Target, a nitroreductase family deazaflavin-dependent oxidoreductase from an Actinomycetes bacterium: MTADGTRRYIRPGSLVTRVGNPLMKMLGFAPTLAVRGRKSGAWRTTPVMPLKMGKVTYLVSPRGETDWVRNLRAAGEGELRRFTRPRAFRAAEVPPADRTRFVDAYKRRWARAGPIKQQFDKLPDPTDHPVFQLTFR
Starting binder, a nanobody: QVQLVESGGGLVQPGGSLRLSCVASGFDDGPYISNWFRQAPGKEREFVAGVLSGFDYTYYADSVKGRFTVSRDDAKNTVYLQMNSLKPEDTGVYYCKRSYKGRGRTLWGQGTQVTVSS

Predicted structure:
């Protein structure tokens, strides 16, 4: 440190190992979706931000046709895992013609800034985002 | 049980490129953050770049922004570090680290050597 501590901030990376706190915060916040892999049958997991509209929970895919979307479409069921124990559900895919209102609501709820907004910026057409309605057991 | 294996290191001239891979074996143990660290001899291990699973959110040390890119291939359970415009100060052993949701689930790979030298 050439100024021997006269600066108002500490430069990262010189002698200190750093881990990205924003990534750890998001990891702890987001619920976990668990779905059986369509080929392997093994549990596959991903963080998600569910959308509640009234008493009904939906999943919207900001990245579009991902592996979890294809797995959920094939399995028709899965679990949402959060603090205590998993909540099992059956999933019904919303027809593509009906996606827009759910995608718009999802964007208002979760995509105003940050990683989720960036994904919608990359795929701006709302009809490219699969939507599933969940029925919990 | 999940194991992490890094590969893709080597000797490269300044200005060159390398792509590191971090392959995770075993069953899916849940959502995670994958970080790349590097360590030169006699120095502390330092953060390079990171990514959150499921979202395409990445985070970079200032010293590598614009030169390094993290990406993921979920089907192969692999995280990549594309390193462009390499400099001698990028020399070191590169480690991938994976931190799973919940305490006590942090894994390190064995490391892969990157040497940038004329």
């Amino acid at each position: 440190m050439t100024a021997d501590g006269t600066r108002r901030y500490i430069r990262p990376g010189s002698l200190v190992t750093r881990v990205g706190n924003p990534l750890m915060k998001m990891l702890g916040f987001a619920p976990t979706l668990a779905v059986r892999g369509r080929k392997s049958g093994a549990w596959r997991t991903t963080p998600v931000m569910p959308l509640k509209m009234g008493k009904v929970t939906y999943l919207v895919s900001p990245r579009g046709e991902t592996d979890w979307v294809r797995n959920l479409r094939a399995a028709g069921e899965g679990e949402l895992r959060r603090f205590t124990r998993p909540r099992a559900f059956r999933a019904a895919e919303v027809p593509p013609a009906d996606r827009t209102r759910f995608v718009d609501a999802y964007k208002r709820r979760w995509a105003r800034a940050g990683p989720i907004k960036q994904q919608f910026d990359k795929l701006p057409d709302p009809t490219d985002h699969p939507v599933f309605q969940l029925t919990f057991r | 049980q999940v194991q992490l294996v890094e590969s893709g290191g080597g000797l490269v001239q300044p200005g060159g490129s390398l792509r590191l891979s971090c392959v995770a074996s075993g069953f899916d143990d849940g959502p995670y953050i994958s970080n790349w660290f590097r360590q030169a001899p006699g120095k502390e291990r330092e953060f390079v770049a990171g990514v959150l699973s499921g979202f395409d959110y990445t985070y970079y040390a200032d010293s590598v922004k614009g030169r390094f890119t993290v990406s993921r291939d979920d089907a192969k359970n692999t995280v990549y570090l594309q390193m462009n415009s390499l400099k001698p100060e990028d020399t070191g052993v590169y480690y991938c680290k994976r931190s799973y949701k919940g305490r006590g689930r942090t894994l390190w790979g064995q490391g892969t050597q990157v040497t940038v030298s004329s």

Residues are numbered sequentially along each chain shown, not by an antibody scheme. The site on the target joins a greasy helical stretch (Pro22, Leu23, Met24, Met26, Leu27) to a more polar strand (Arg44, Thr45, Thr46, Pro47), with Arg63, Pro115, Gln118 and Gln119 at its edges. The binder meets it with three loops: the first around residues 28 to 35, the second around 52 to 59, the third around 99 to 101.

Nothing here is measured in a lab; the structures and the verdicts alike come from a computer model's view of the interface. Each step changes the working design, meaning the best so far. A change that improves on it is kept; any other is dropped.

## Serine at 54 and 101

Serine in place of Gly54, together with serine in place of Lys101, would impair recognition of the target. True?

True; recognition is predicted to be heavily impaired, and the working design stays as it is. In the second loop, Gly54 only grazes the target's Thr46, Pro47 and Arg63. In the third, Lys101 lies against Leu27 and Gly28, and its side chain hydrogen-bonds to the backbone of Ala30. With both serines, the model finds no dependable placement for the binder. One likely factor is that serine is too short and uncharged to replace lysine's reach, though the pair is not separated.

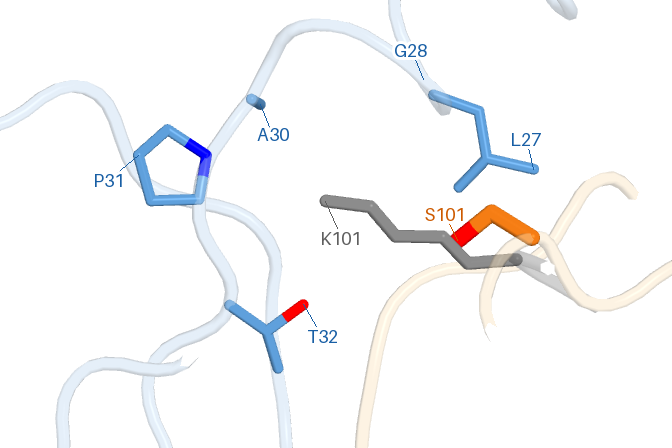
Serine in place of Lys101, near the target's Leu27, Gly28 and Ala30, with the old side chain in gray, the new one in orange and target residues in blue. Only one of the repeated predictions is pictured each time, with dashes for its possible hydrogen bonds; the text follows the consensus of the predictions, so the two can differ.

## Alanine at 54, tyrosine at 101

Characterise the binding outcome of alanine in place of Gly54 combined with tyrosine in place of Lys101.

Severely impaired binding, by prediction; neither substitution is kept. The starting contacts are those of the previous step: a light touch from Gly54, and packing plus a hydrogen bond to the target's Ala30 backbone from Lys101. The modelled complex again loses its definition, so no new contacts can be read. Tyrosine is large, but it lacks lysine's flexible, positively charged chain, which may matter here. Alanine at 54 could also contribute.

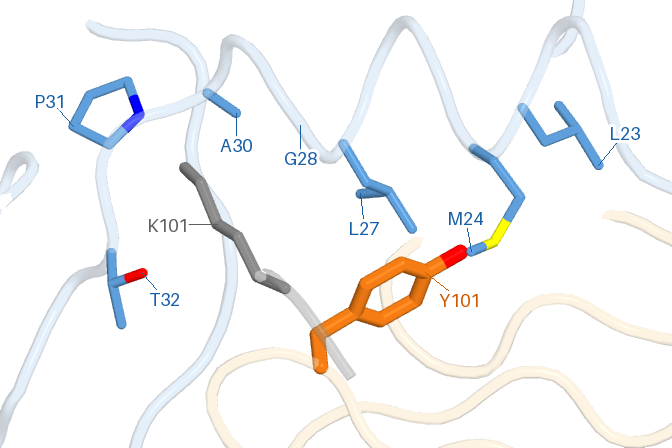
Tyrosine in place of Lys101, near the target's Met24, Leu27, Gly28 and Ala30.

## Tryptophan at 28, phenylalanine at 53

Could you give me your best estimate of whether tryptophan in place of Asp28, with phenylalanine in place of Ser53, strengthens, weakens or preserves binding to the target?

Weakens it greatly, by this computed estimate, so the working design is unchanged. Asp28, in the first loop, forms a salt bridge with the target's Arg44 and hydrogen bonds with Thr45. Ser53, in the second loop, makes only slight contact with Pro47. Once both are replaced by big aromatic residues, the predicted position of the binder becomes unreliable. Tryptophan has no negative charge to offer Arg44, a plausible part of the loss, but the step cannot divide the blame.

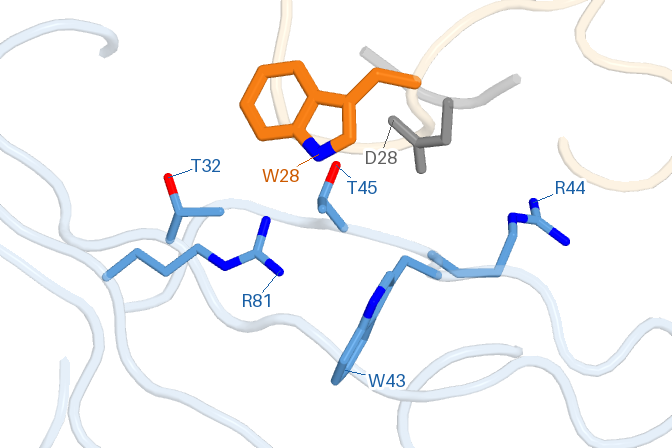
Tryptophan in place of Asp28, near the target's Arg44 and Thr45.

## Glycine at 57

Explain what glycine in place of Tyr57 does to the binding of the binder.

It enhances predicted binding, and glycine is carried forward. Tyr57, in the second loop, packs against the target's Leu23 and Pro115; Gly57 merely brushes them, along with Gln118 and Gln119. Elsewhere, the binder's Tyr59 now packs on Pro22 and Lys101 gains a hydrogen bond to the backbone of Gly28, while Asp28 gives up its hydrogen bonds with Thr45. Perhaps removing a bulky ring lets the neighbours settle better. The contacts do not prove it, but this substitution stands alone, so the gain is its own.

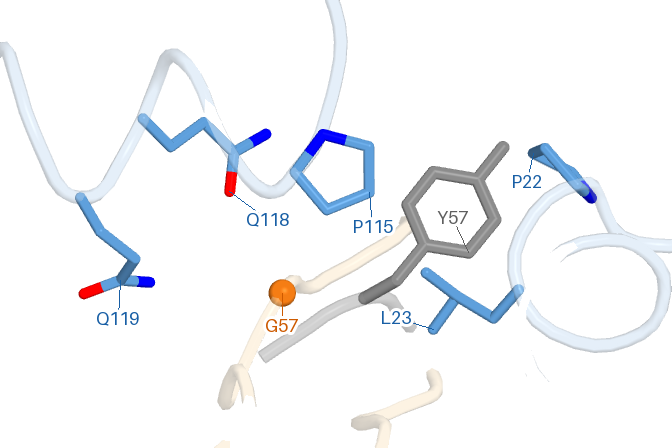
Glycine in place of Tyr57, near the target's Pro22, Leu23, Pro115, Gln118 and Gln119.

## Tryptophan at 57, threonine at 101

Would the variant with tryptophan in place of Gly57 and threonine in place of Lys101 outcompete the working design for the target?

No, plausibly it would lose, and by a wide predicted margin; both substitutions are dropped. Gly57 has only light contacts to give up. Lys101 has more: its side chain hydrogen-bonds to the backbones of the target's Leu27, Gly28 and Ala30, and it packs on Leu27. The variant yields no trustworthy arrangement. Tryptophan restores bulk at 57 while threonine removes lysine's length and charge, so either change, or both, may be responsible.

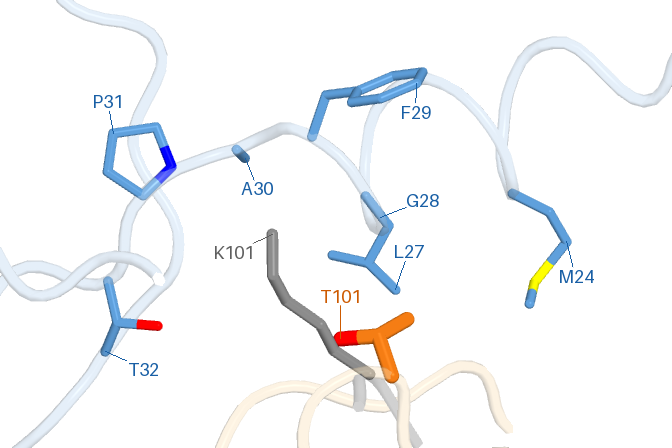
Threonine in place of Lys101, near the target's Leu27, Gly28 and Ala30.

## Leucine at 55, glutamate at 99

Leucine in place of Phe55, together with glutamate in place of Ser99, would impair recognition of the target. True?

Not true; recognition is predicted to improve, and both substitutions join the working design. Phe55, in the second loop, packs on the target's Met26, Pro47, Val48, Met49 and Ile116. Leu55 keeps Met26, Pro47 and Met49, but the backbone hydrogen bond to Gln119 goes. Glu99, like Ser99 before it, only skims Met24 and Leu27. Elsewhere, the binder's Asp29 packs on Arg44 and Asp74 forms a salt bridge with Arg63, while Lys101 loses its bond to Gly28. Leucine is smaller yet still greasy, which may suit this patch; how much each substitution contributes is unknown.

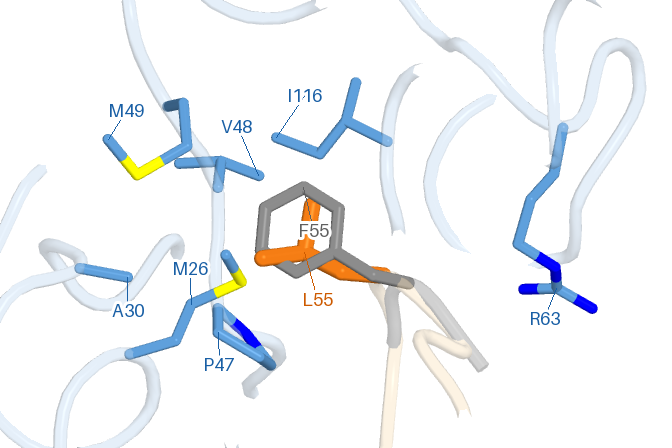
Leucine in place of Phe55, near the target's Met26, Pro47, Val48, Met49 and Ile116.

## Glutamate at 29, serine at 33

Characterise the binding outcome of glutamate in place of Asp29 combined with serine in place of Ile33.

Strongly impaired binding, as modelled, and the working design keeps its aspartate and isoleucine. Both residues sit in the first loop. Asp29 packs on the target's Arg44 and Thr45 and hydrogen-bonds with Thr45; Ile33 nestles among Leu23, Met24 and Leu27. After the change, no convincing binding position emerges. Serine is small and polar, a poor match for such greasy surroundings, though glutamate's extra length may also play a part.

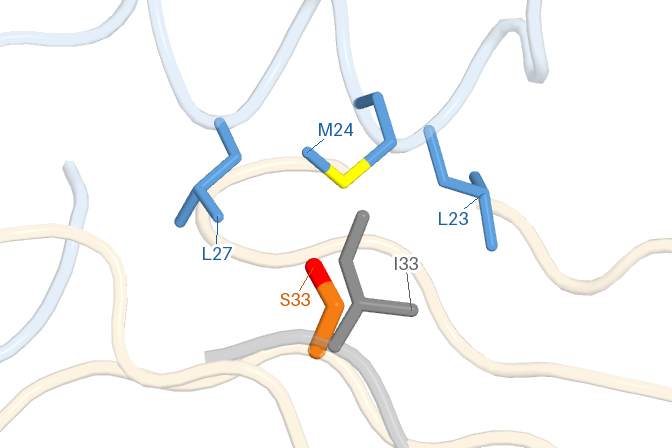
Serine in place of Ile33, near the target's Leu23, Met24 and Leu27.

## Phenylalanine at 52, alanine at 57

Could you give me your best estimate of whether phenylalanine in place of Leu52, with alanine in place of Gly57, strengthens, weakens or preserves binding to the target?

Weakens it markedly, by this computed estimate; neither substitution is retained. Leu52, in the second loop, packs on the target's Leu23, Met26 and Leu27, while Gly57 lightly meets Leu23, Pro115 and Gln119. The model cannot place the variant with any assurance. Both new side chains are larger than the old ones, so crowding is a possible cause, but which residue matters more stays open.

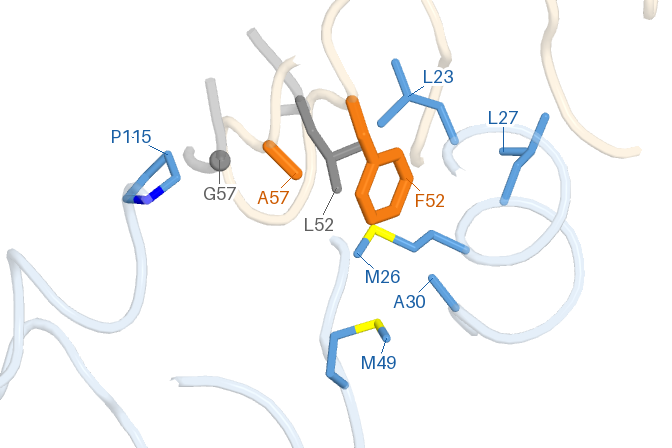
Phenylalanine in place of Leu52 and alanine in place of Gly57, near the target's Leu23, Met26, Leu27 and Pro115.

## Glutamine at 55, leucine at 59

Explain what glutamine in place of Leu55, together with leucine in place of Tyr59, does to the binding of the binder.

It impairs predicted binding badly, and the working design stands. In the second loop, Leu55 packs on the target's Met26, Pro47 and Met49, and Tyr59 packs on Pro22 and Leu23. Neither set of contacts can be traced in the variant, whose pose is too uncertain. Glutamine puts a polar group against a greasy patch, and leucine lacks tyrosine's aromatic ring; either could hurt.

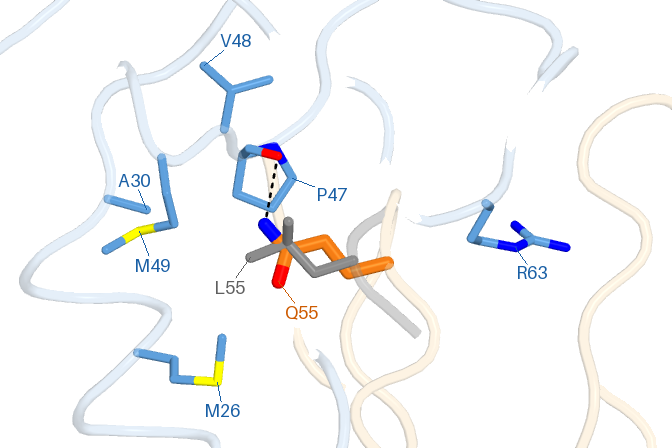
Glutamine in place of Leu55, near the target's Met26, Pro47 and Met49.

## Glutamate at 55, tyrosine at 101

Would the variant with glutamate in place of Leu55 and tyrosine in place of Lys101 outcompete the working design for the target?

No, plausibly it would lose heavily, according to the model, so both substitutions are discarded. Leu55 still packs on the target's Met26, Pro47 and Met49, and the side chain of Lys101 hydrogen-bonds to the backbones of Leu27 and Ala30. The variant has no well-defined fit. Glutamate brings a charge to a largely greasy patch, while tyrosine removes lysine's charge, so both are reasonable suspects.

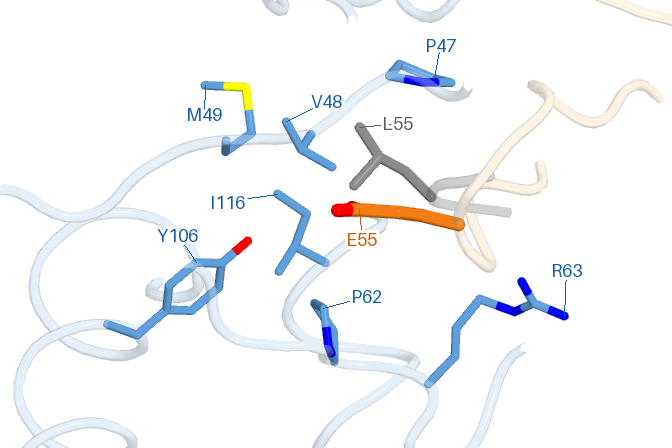
Glutamate in place of Leu55, near the target's Pro47, Val48, Met49 and Ile116.

## Valine at 33, alanine at 53

Valine in place of Ile33, together with alanine in place of Ser53, would impair recognition of the target. True?

Not true; recognition is predicted to improve, and both substitutions are carried forward. Val33 packs on the target's Leu23, Met24 and Leu27 just as Ile33 does, and Ala53 grazes Pro47 as Ser53 does. The differences lie elsewhere: backbone hydrogen bonds run from the binder's Leu55 to Gln119 and from Thr58 to Gln118, and Glu99 packs on Met24. In exchange, Pro31 loses Thr46 and Asp74 loses its salt bridge with Arg63. Valine stays greasy while being slightly smaller, which may help the loops settle, but the two substitutions are not tested apart.

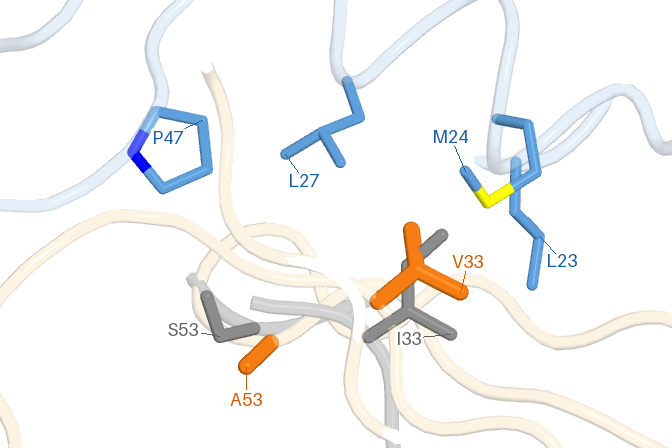
Valine in place of Ile33 and alanine in place of Ser53, near the target's Leu23, Met24, Leu27 and Pro47.

## Threonine at 32 and 33

Characterise the binding outcome of threonine in place of Tyr32 combined with threonine in place of Val33.

Greatly impaired binding, by prediction; the working design keeps Tyr32 and Val33. Tyr32 only brushes the target's Leu27, whereas Val33 packs on Leu23, Met24 and Leu27. The variant's position on the target cannot be predicted with confidence. Threonine is close to valine in size but carries a polar hydroxyl, which probably sits poorly among these greasy residues. Losing the ring at 32 may add to the harm.

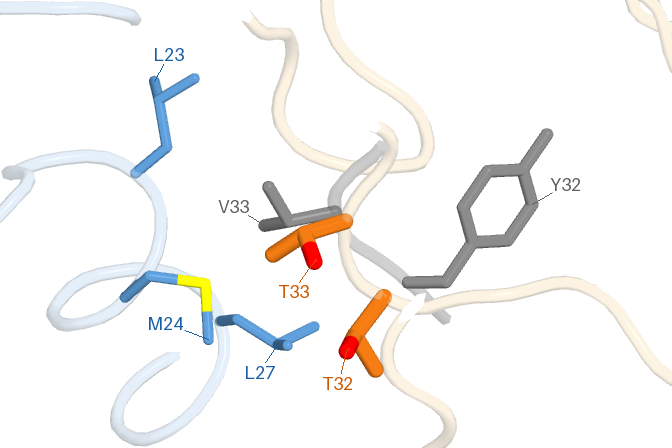
Threonine in place of Tyr32 and of Val33, near the target's Leu23, Met24 and Leu27.

## Phenylalanine at 31

Could you give me your best estimate of whether phenylalanine in place of Pro31 strengthens, weakens or preserves binding to the target?

Weakens it sharply, by this computed estimate, so proline stays. Pro31, in the first loop, packs on the target's Thr32 and Pro47. With phenylalanine there, the modelled interface is no longer well determined. As the only substitution, it accounts for the predicted loss by itself. Its ring is much bulkier than proline's, and may be too large for this spot.

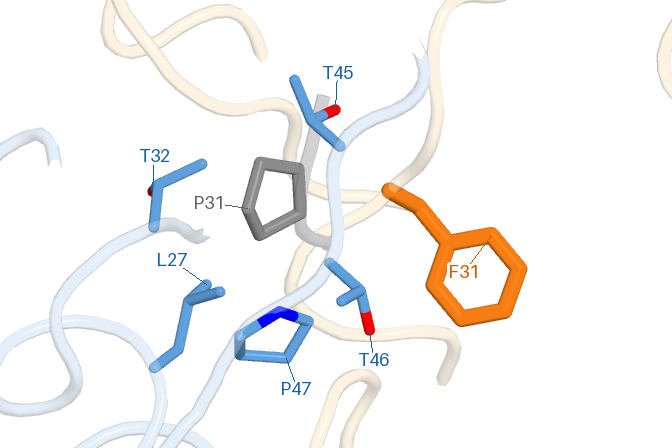
Phenylalanine in place of Pro31, near the target's Thr32, Thr45, Thr46 and Pro47.

## Tryptophan at 32, methionine at 33

Explain what tryptophan in place of Tyr32, together with methionine in place of Val33, does to the binding of the binder.

It impairs predicted binding severely, and neither substitution is kept. The starting point is a light touch from Tyr32 on the target's Leu27 and the packing of Val33 on Leu23, Met24 and Leu27. No reliable pose replaces it. Methionine is greasy, so polarity is not the problem this time; both newcomers are larger than the residues they replace, and a lack of room is one possible reason.

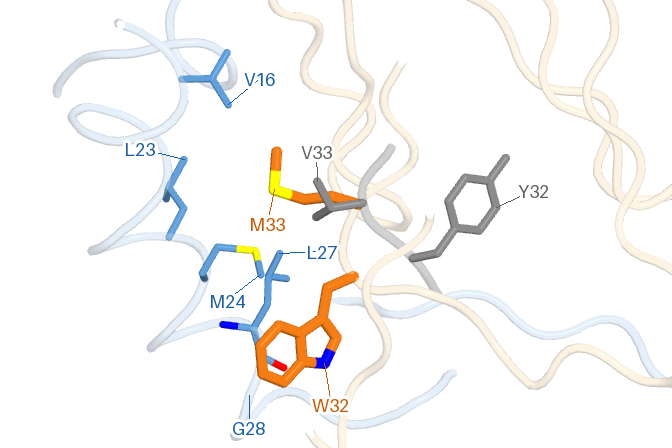
Tryptophan in place of Tyr32 and methionine in place of Val33, near the target's Leu23, Met24, Leu27 and Gly28.

## Tyrosine at 31

Would the variant with tyrosine in place of Pro31 outcompete the working design for the target?

No, plausibly it would lose by a large predicted margin, and proline remains. Here the new contacts can be read, and locally they look richer: Tyr31 packs on the target's Thr32, Thr46 and Pro47 and hydrogen-bonds with Thr45. Yet the whole binder shifts. The backbone hydrogen bonds from Leu55 to Gln119 and from Thr58 to Gln118 disappear, as does the packing of Tyr59 on Asn21. The bulky ring may gain its own contacts at the expense of the second loop's.

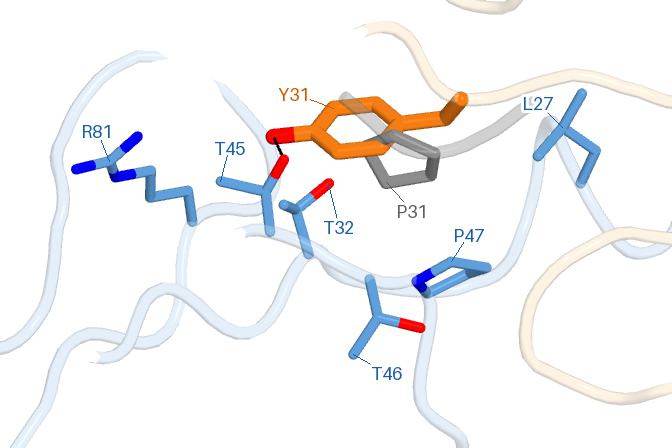
Tyrosine in place of Pro31, near the target's Thr32, Thr45, Thr46 and Pro47.

## Phenylalanine at 100, aspartate at 101

Phenylalanine in place of Tyr100, together with aspartate in place of Lys101, would impair recognition of the target. True?

True; recognition is predicted to be strongly impaired, and the working design is left as it was. Tyr100 scarcely meets the target's Leu27. Lys101 packs on that same residue, and its side chain hydrogen-bonds to the backbones of Leu27, Gly28 and Ala30. The variant gives no clear binding pose. Aspartate is shorter than lysine and reverses its charge, a likely contributor, although the loss of tyrosine's hydroxyl is not ruled out.

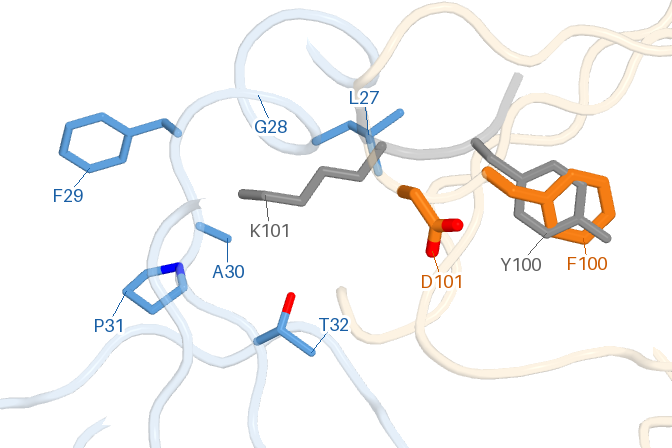
Phenylalanine in place of Tyr100 and aspartate in place of Lys101, near the target's Leu27, Gly28 and Ala30.

## What this target wants

The best design overall is the one reached with valine at 33 and alanine at 53, which also carries leucine at 55, glycine at 57 and glutamate at 99. It is predicted to bind far better than the starting nanobody: QVQLVESGGGLVQPGGSLRLSCVASGFDDGPYVSNWFRQAPGKEREFVAGVLAGLDGTYYADSVKGRFTVSRDDAKNTVYLQMNSLKPEDTGVYYCKREYKGRGRTLWGQGTQVTVSS

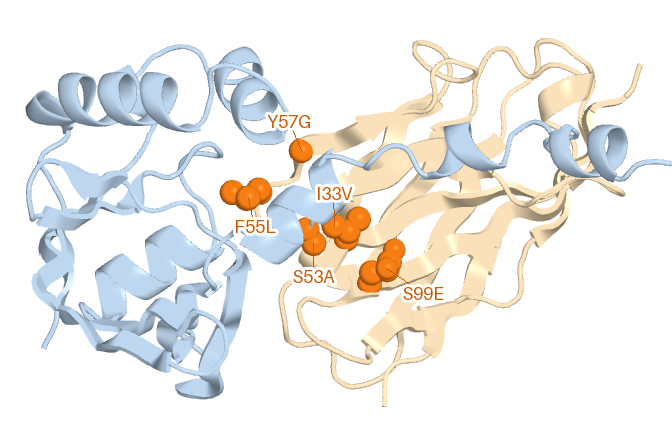
The whole final complex, with the target in pale blue, the binder in pale orange and the side chains that differ from the start as orange spheres.

The predictions favor a compact, greasy side chain at binder position 33, facing the target's Leu23, Met24 and Leu27. Valine and isoleucine serve; serine, threonine and methionine all appear in failed variants, each alongside another substitution. Position 55 follows a similar rule against Met26, Pro47 and Met49: leucine is in the best design, while glutamine and glutamate come with large predicted losses, again in company.

Lysine at 101 is worth keeping. Serine, threonine, tyrosine and aspartate each accompany a steep predicted decline, and none reproduces lysine's long, positively charged reach to the backbone around Leu27 to Ala30. None is tested alone, so the case is strong but not closed.

Two lessons come from single substitutions. Proline at 31 is favored over phenylalanine or tyrosine, even when tyrosine makes extra local contacts. Glycine at 57 is favored over tyrosine; alanine and tryptophan there fail only in combination.

Other positions appear to carry the interface without having been tested alone, or at all: Asp29 beside Thr45, Leu52 on the greasy helix, Asp56 paired with Arg63, Thr58 at Gln118, and Tyr59 over Pro22 and Leu23. The cautious course is to leave them alone, avoid polar groups in the greasy centre and bulky rings at tight spots, and judge any substitution by the whole pose, not only by the contacts it makes itself.